The target was serine acetyltransferase.

Target sequence: MTFFEDLRAAREGVLSLGFWALQVYRFGHLRYRFQSKLVRYPLGALHIVLSKVAEMLCGVTIGVSAKIGRRLVIEHSGAIVVHGNAVLGDDCIIRQGVTIGNRYMDKPLDAPVIGQRVNIGAGAKILGAVHIGDDAEIGANAVVLKDVPAGAVAVGVPARIILRKSEL

Starting minibinder sequence: SDFEEYDKLAAKNLYKAFLKNGLSKEQAKKAVKYRREKYPALAADPDDPLFKQMVKVLVKKFKQ

The predicted pose of the binder on its target:
Amino acid sequence: MTFFEDLRAAREGVLSLGFWALQVYRFGHLRYRFQSKLVRYPLGALHIVLSKVAEMLCGVTIGVSAKIGRRLVIEHSGAIVVHGNAVLGDDCIIRQGVTIGNRYMDKPLDAPVIGQRVNIGAGAKILGAVHIGDDAEIGANAVVLKDVPAGAVAVGVPARIILRKSEL
Amino acid sequence: SDFEEYDKLAAKNLYKAFLKNGLSKEQAKKAVKYRREKYPALAADPDDPLFKQMVKVLVKKFKQ
């Protein structure tokens, strides 16, 4: 069950605000298991309320349509935005101030596709239709506007890509 | 998988919305396939602003 996998990954367990913000996002999918408007609409309304509580208390906004894998760790909540078209694979880490979103107003569907085990530093901005490979590391406050190969490190504003020797 | 049921619902709802917005059956099928490959996230709710944006963008792209 994804709930226990997420809980097990959270360093502070049930005290983690990031963990609970993540559960609000996952609850937002529950209404799609029902065909009845008598069930779907009340669940949708509850999700809207819970999402506002998560934004106010945890500082986390996750688009309900985002595809977020298992065991996402949100270390230090606050000022986190994840676009509804974003994809994050399993075992990722995000931190306070991270934005995963579109880049251009005239390309509103563009959002990052992020692989597995990606470690994203505090304040990083990953913007546009970029692909972040498995095991990549994104430096704190990096502004990532281009694809990042698997296992690579992206740092700076705009981010530059640093390949590791083991990949060569 | 955890997302398979939502993806089926998204495909169904998008297909209906594409037809309603003037795509042919063939155009709507192509648009659903393109969306599944290009935008793998889960825009399943017709009342969601992102769903409406997706319909707008893809209808413009696939209407000939």

All structures and outcomes here came from comparing computed predictions, and none was measured.

The first design carried A43S/Q53R/M54R. The binder's loop residue Ala43 had grazed target Ser65, while Gln53 and Met54, in helix 3, had rested on target Pro108 and Leu109. Versus the starting design, it was predicted to bind worse. Both arginines kept those contacts and Arg54 hydrogen-bonded to target Asn85, but binder Leu42 lost its backbone hydrogen bond with target Ser65. Two charges may have suited this nonpolar patch poorly.

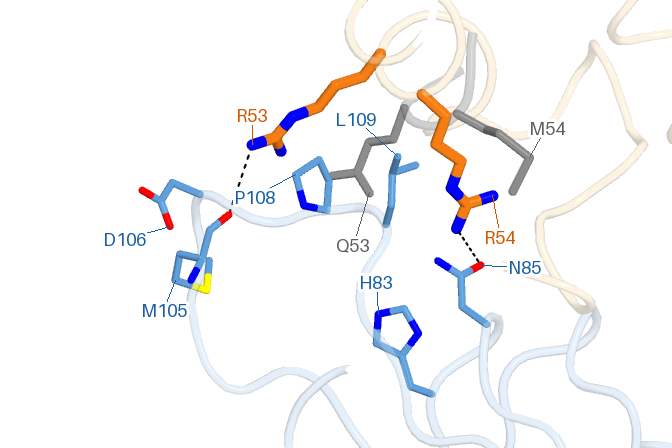
Q53R/M54R, with old side chains in gray, new ones in orange, and target residues including Asn85, Pro108 and Leu109 in blue. Here and below, any dashes link polar atoms that lie close in one sampled model; the description keeps to bonds found in a majority of the models.

D2G changed a helix 1 aspartate that had formed a salt bridge with target Arg70. With this mutation, the modelled complex stayed about as strong as before. Gly2 made no lasting contact, suggesting that the bridge was worth little, as is common where water competes for the charges. The mutation was not kept.

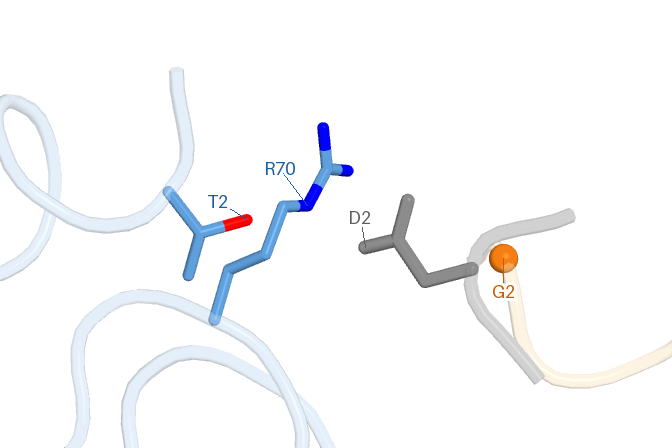
D2G beside target Thr2 and Arg70.

D48L replaced a loop aspartate that had only brushed target Val64 and Ser65. In short, the prediction was better binding. Leu48 settled against Val64, probably turning a nearly idle charged position into a useful hydrophobic contact. This became the best design so far, and D48L was carried forward.

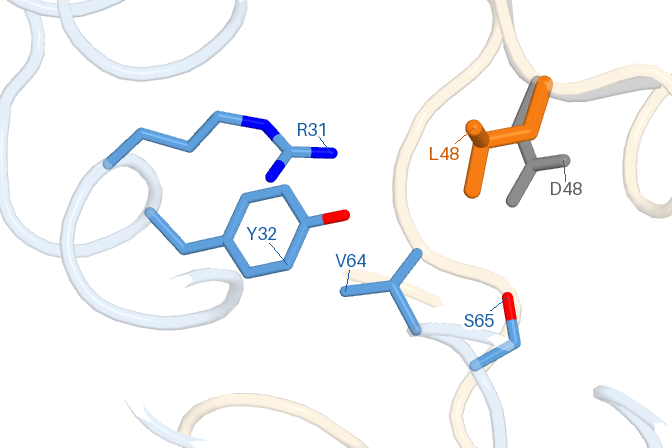
D48L with target Arg31, Tyr32, Val64 and Ser65.

Next came D2T/L42E/Q53D. Binder Asp2 had paired with target Arg70, Leu42 had met target Lys67 and the Ser65 backbone, and Gln53 had touched target Pro108. So mutated, the binder was expected to bind less readily. Asp53 still reached Pro108, but Thr2 and Glu42 made only glancing contacts. New acids at the interface may have shed water without finding partners, though their effects were not separated.

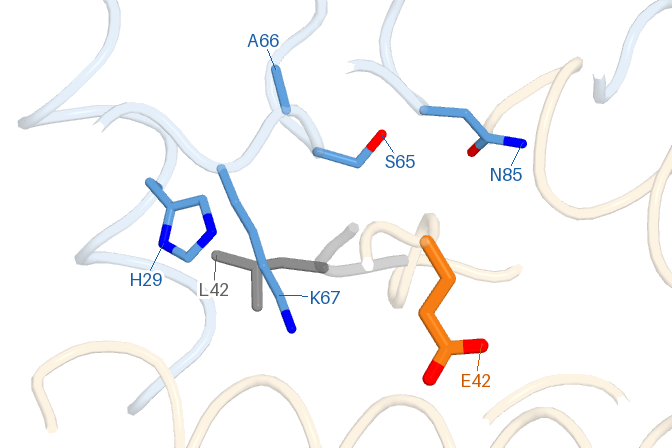
L42E near target Ser65, Lys67 and Asn85.

M54L altered the helix 3 methionine lying against target Leu109. Versus the best design so far, it was predicted to bind worse. Leu54 touched the same residue, so the contacts did not explain the loss. Methionine's longer, more flexible chain may simply have fitted better.

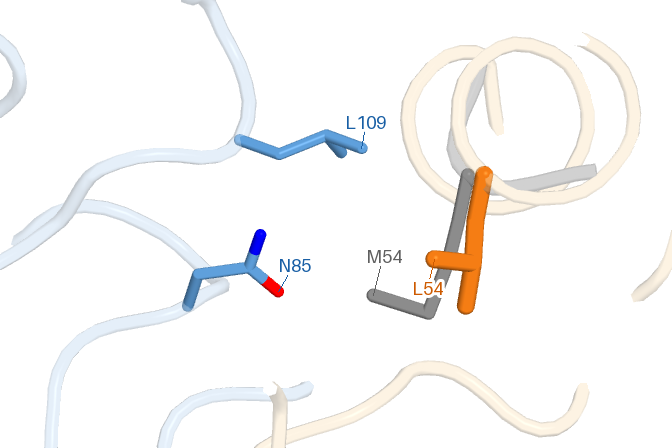
M54L with target Asn85 and Leu109.

D2H/Q27E/L42A changed three parts of the binder. Asp2 had bridged to target Arg70, Gln27 in helix 2 had no stable target contact, and Leu42 had engaged target Ser65 and Lys67. Owing to these mutations, the modelled complex strengthened greatly. His2 nestled against target His29, Leu30 and Arg33, Glu27 stayed unengaged, and Ala42 gave up the backbone hydrogen bond. Binder Phe3, Tyr6 and Ala41 gained contacts with target His29, Ser65 and Ala66, respectively, while a few others lapsed. The new ring and smaller loop residue may have let the binder seat better, but no mutation could be credited alone. All three joined D48L in the best design so far.

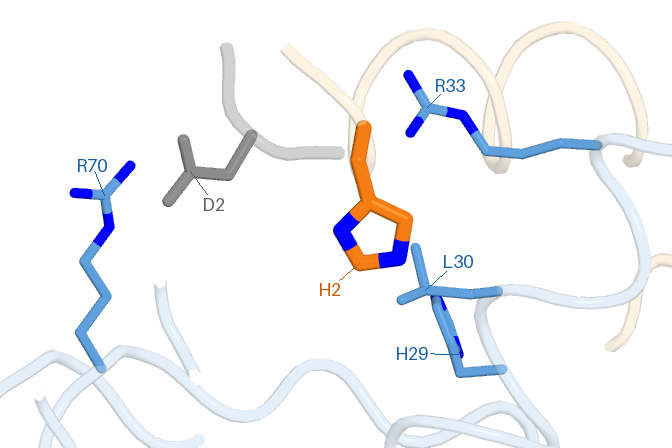
D2H among target His29, Leu30, Arg33 and Arg70.

F3M/E5W/L50N followed. In helix 1, Phe3 had lain against target His29, Lys67 and Ile68, and Glu5 had paired with target Arg33; in helix 3, Leu50 had covered target His83 and Gly84. The computed verdict was likely worse binding. Trp5 spread over the target helix, but Met3 lost Ile68, and Asn50 traded its packing for hydrogen bonds to target Ser65 and Asn85. The lost nonpolar contacts plausibly outweighed the gains.

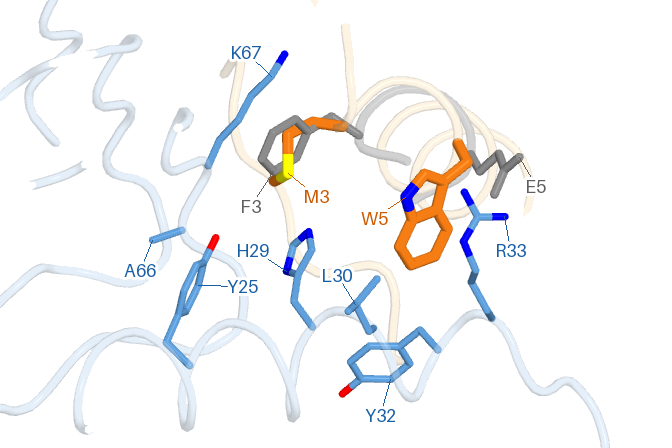
F3M/E5W near target His29, Tyr32, Arg33 and Lys67.

In Y6D/Y39F/A42L, the binder's outgoing Tyr6 had contacted target His29, Tyr32 and Ser65, Tyr39 had touched target Leu109, and Ala42 had skimmed target Ser65 and Asn85. This binder was predicted to bind far less readily. Phe39 kept Leu109, and Leu42 recovered its backbone bond. Asp6 hydrogen-bonded to His29 but packed only against Tyr32. Losing the ring at position 6 was a likely cost, although restoring leucine may also have undone part of the earlier gain.

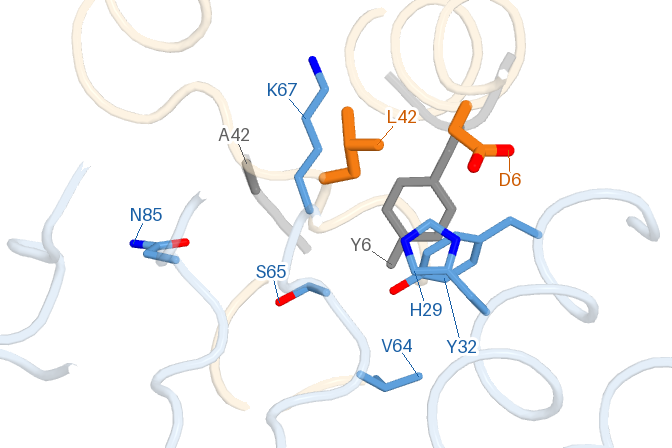
Y6D/A42L with target His29, Tyr32, Ser65 and Lys67.

H2N/A41W/A42Q replaced the histidine lying on target His29, Leu30 and Arg33, the loop alanine against target Ala66 and Asn85, and its lightly engaged neighbor. Against the best design so far, computed binding was far worse. Asn2 had only a hydrogen bond to Arg33, and Gln42 hardly reached Asn85, while Trp41 added contacts with target Ser65, Lys67 and Val87. Its bulk may have disturbed the loop's fit, compounding the loss of histidine packing.

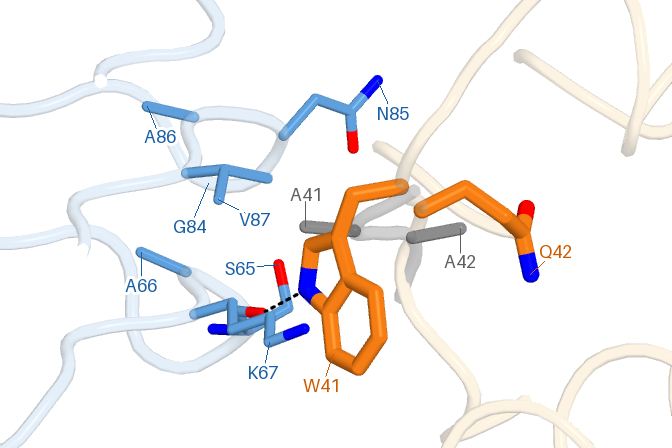
A41W/A42Q beside target Ala66, Lys67, Asn85 and Val87.

F3D/A41G/Q53M changed the ring on target His29, Lys67 and Ile68, the methyl on target Ala66 and Asn85, and the glutamine on target Pro108 and Leu109. As a result, the predicted complex weakened greatly. Met53 kept both partners, but Asp3 found no stable contact and Gly41 only skimmed the surface. Lost packing at binder positions 3 and 41 seemed the likeliest cause.

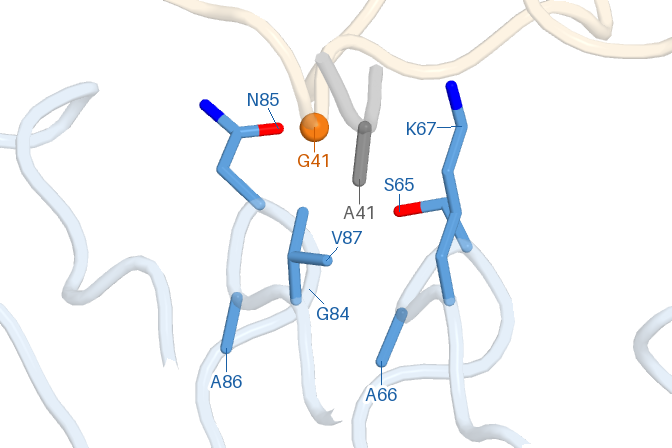
A41G near target Ser65, Ala66, Asn85 and Val87.

A41S/A42H/L50H involved binder Ala41, which had sat on target Ala66 and Asn85, the loosely placed Ala42, and Leu50, on target His83 and Gly84. Put briefly, much worse binding was expected. Ser41 hydrogen-bonded to Asn85 and both histidines to target Ser65, yet His50 left leucine's site and helix 1 shed several contacts. The added polar bonds apparently could not replace that packing.

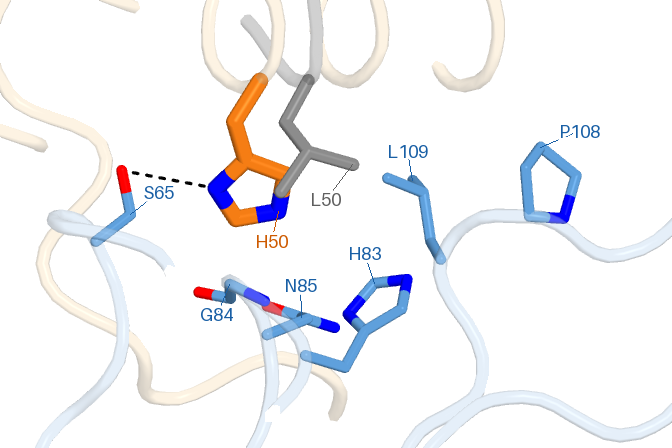
L50H with target Ser65, His83, Gly84 and Asn85.

L50R changed only the leucine covering target His83 and Gly84. Carrying it, the binder was predicted to bind far less readily. Arg50 touched and hydrogen-bonded to His83 but lost Gly84, and binder Tyr6 came off target Ser65. This isolated position 50 as important, probably because a compact nonpolar group fitted where a long, charged one did not.

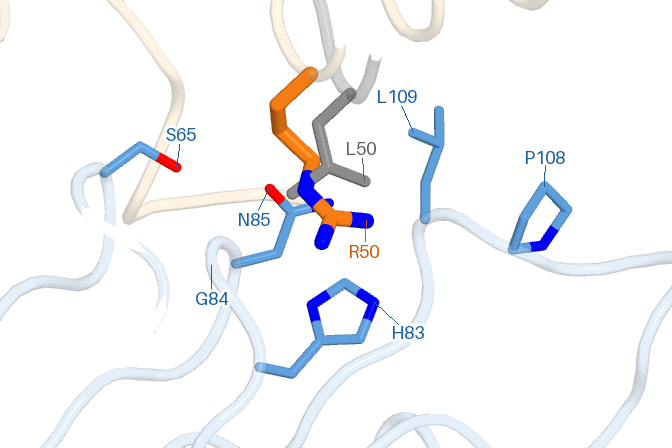
L50R beside target His83, Gly84 and Asn85.

E5Q neutralized the helix 1 glutamate paired with target Arg33. Versus the best design so far, it was predicted to bind about equally well. Gln5 merely brushed Arg33, and the bridge from binder Asp45 to target Arg31 also disappeared. Neither salt bridge therefore seemed essential. Glu5 was retained.

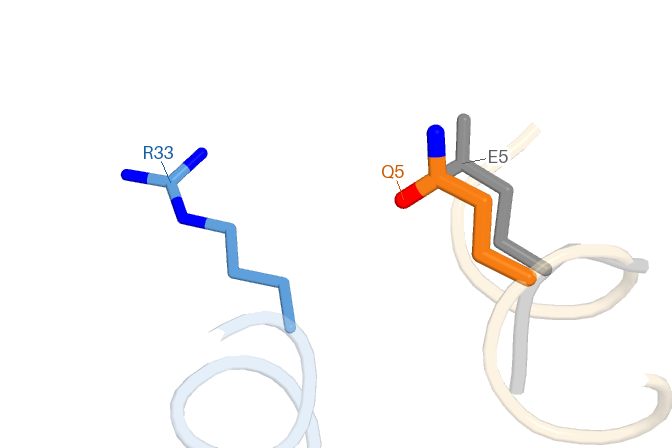
E5Q with target Arg33.

L50Y put an aromatic ring in place of the leucine on target His83 and Gly84. Owing to this mutation, the modelled complex weakened. Tyr50 kept both contacts and added a hydrogen bond to His83, so the contacts alone gave no explanation. The site may have favored leucine's size and shape.

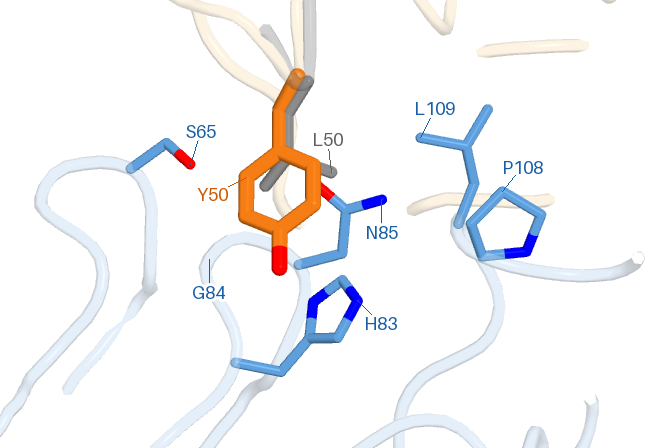
L50Y near target His83, Gly84 and Asn85.

F3D/A42D/A43S replaced the ring against target His29, Lys67 and Ile68, along with two loop alanines that had grazed target Ser65 and Asn85. In short, the prediction was worse binding. Asp3 formed a salt bridge with Lys67, Asp42 hydrogen-bonded to His29, and Ser43 did so to Asn85. However, binder Tyr6 lost His29 and Ser65. Again, polar links seemed a poor exchange for aromatic packing.

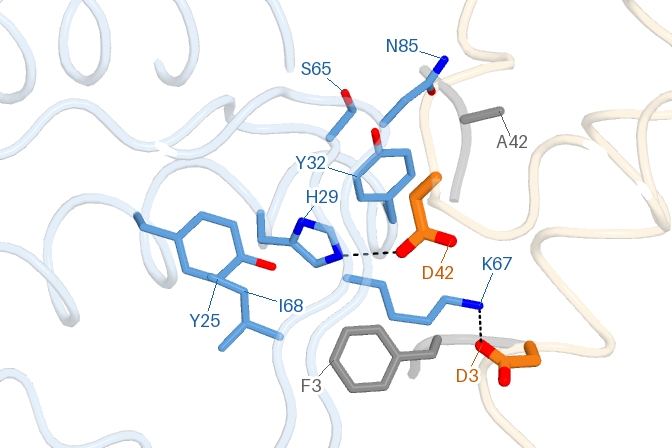
F3D/A42D among target His29, Tyr32, Ser65, Lys67 and Ile68.

Before A41S/A43S/L50T, binder Ala41 had rested on target Ala66 and Asn85, Ala43 had made only slight contact, and Leu50 had covered target His83 and Gly84. The mutated binder was expected to bind much less readily. Ser41 hydrogen-bonded to the target backbone but lost Ala66, Ser43 stayed peripheral, and Thr50 only grazed target Ser65. Threonine was probably too short to fill leucine's place, and Ser41 may have added to the cost.

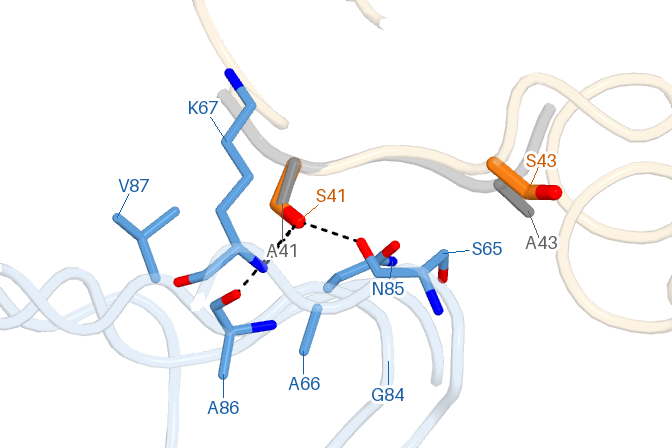
A41S/A43S with target Ser65, Ala66, Lys67, Asn85 and Ala86.

F3R changed just the phenylalanine lying on target His29, Lys67 and Ile68. Compared with the best design so far, it bound worse in the prediction. Arg3 kept only Lys67 and sat close to target Arg26 and Arg70. Lost ring packing, here joined by repulsion between like charges, was the probable reason.

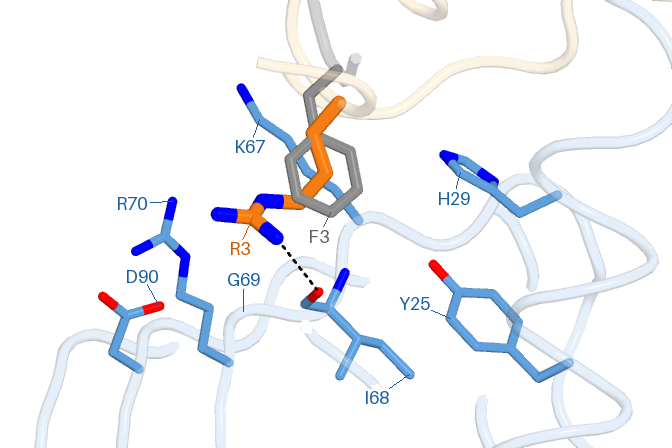
F3R near target His29, Lys67, Ile68 and Arg70.

In E5N/K12I/D45M, binder Glu5 had paired with target Arg33, Lys12 in helix 1 had no regular target partner, and loop residue Asp45 had bridged to target Arg31 and hydrogen-bonded to target Tyr32. With these mutations, the computed complex weakened sharply. Asn5 and Ile12 made no lasting contact, while Met45 lay against Tyr32 without either polar bond. Since both salt bridges had vanished harmlessly with E5Q, the lost hydrogen bond or an altered loop shape may have mattered more, though no mutation was isolated.

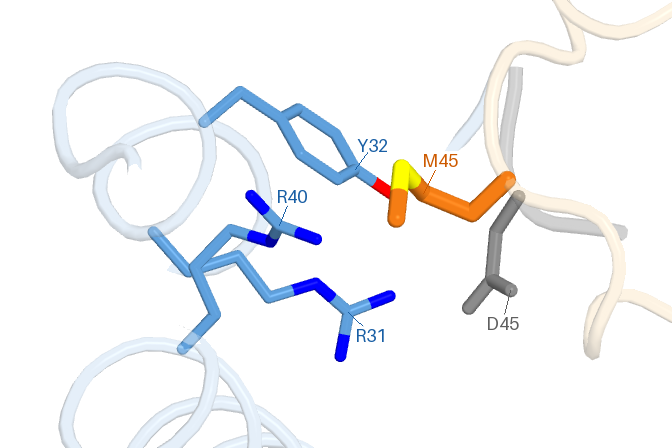
D45M beside target Arg31, Tyr32 and Arg40.

A41P replaced the loop alanine against target Ala66 and Asn85. The computed verdict was likely much worse binding. Pro41 kept both contacts and added target Val87, so missing contacts were not the explanation. Proline restricts the backbone and lacks an amide hydrogen, which may have strained a closely fitted loop.

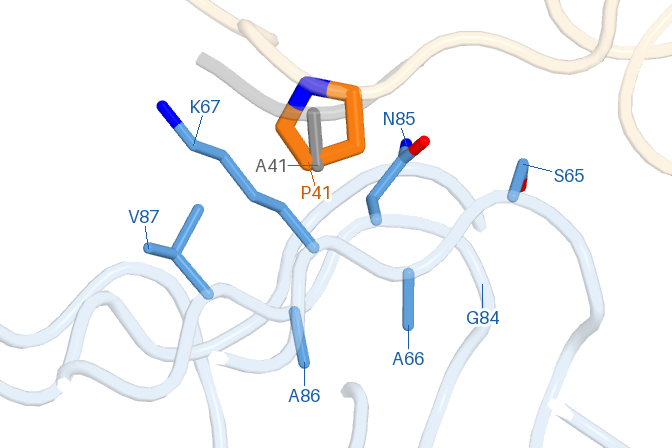
A41P with target Ala66, Asn85 and Val87.

The best design overall carried D2H/Q27E/L42A/D48L. It was predicted to bind far better than the start, with a confidently modelled interface.

Final sequence: SHFEEYDKLAAKNLYKAFLKNGLSKEEAKKAVKYRREKYPAAAADPDLPLFKQMVKVLVKKFKQ

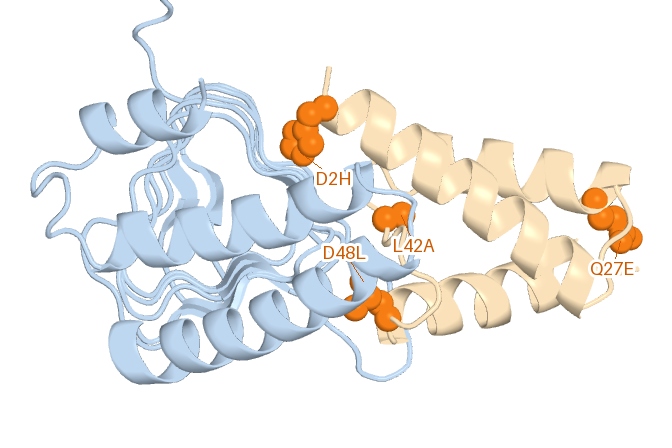
The final complex, with the target in pale blue, the binder in pale orange and the mutated side chains as orange spheres.

The predictions favored a binder with well-fitted packing in three regions. In helix 1, they favored rings: His2 on target His29, Leu30 and Arg33, Phe3 on target His29, Lys67 and Ile68, and Tyr6 on target His29, Tyr32 and Ser65. In the loop, they favored alanine at 41 against target Ala66 and Asn85, leucine at 48 against target Val64, and probably alanine at 42 and aspartate at 45. In helix 3, they favored Leu50 over target His83 and Gly84, and Met54 beside Tyr39 and Val57 around target Leu109. Support for binder His2, Tyr6, Ala42 and Asp45 came only from combined mutations.

The predictions disfavored a charge of either sign at binder position 3, every replacement tried for Ala41, and polar or bulkier side chains at 50. Salt bridges to target Arg31, Arg33 and Arg70 appeared dispensable, and extra hydrogen bonds repeatedly failed to rescue predicted binding once a well-fitted nonpolar group was gone.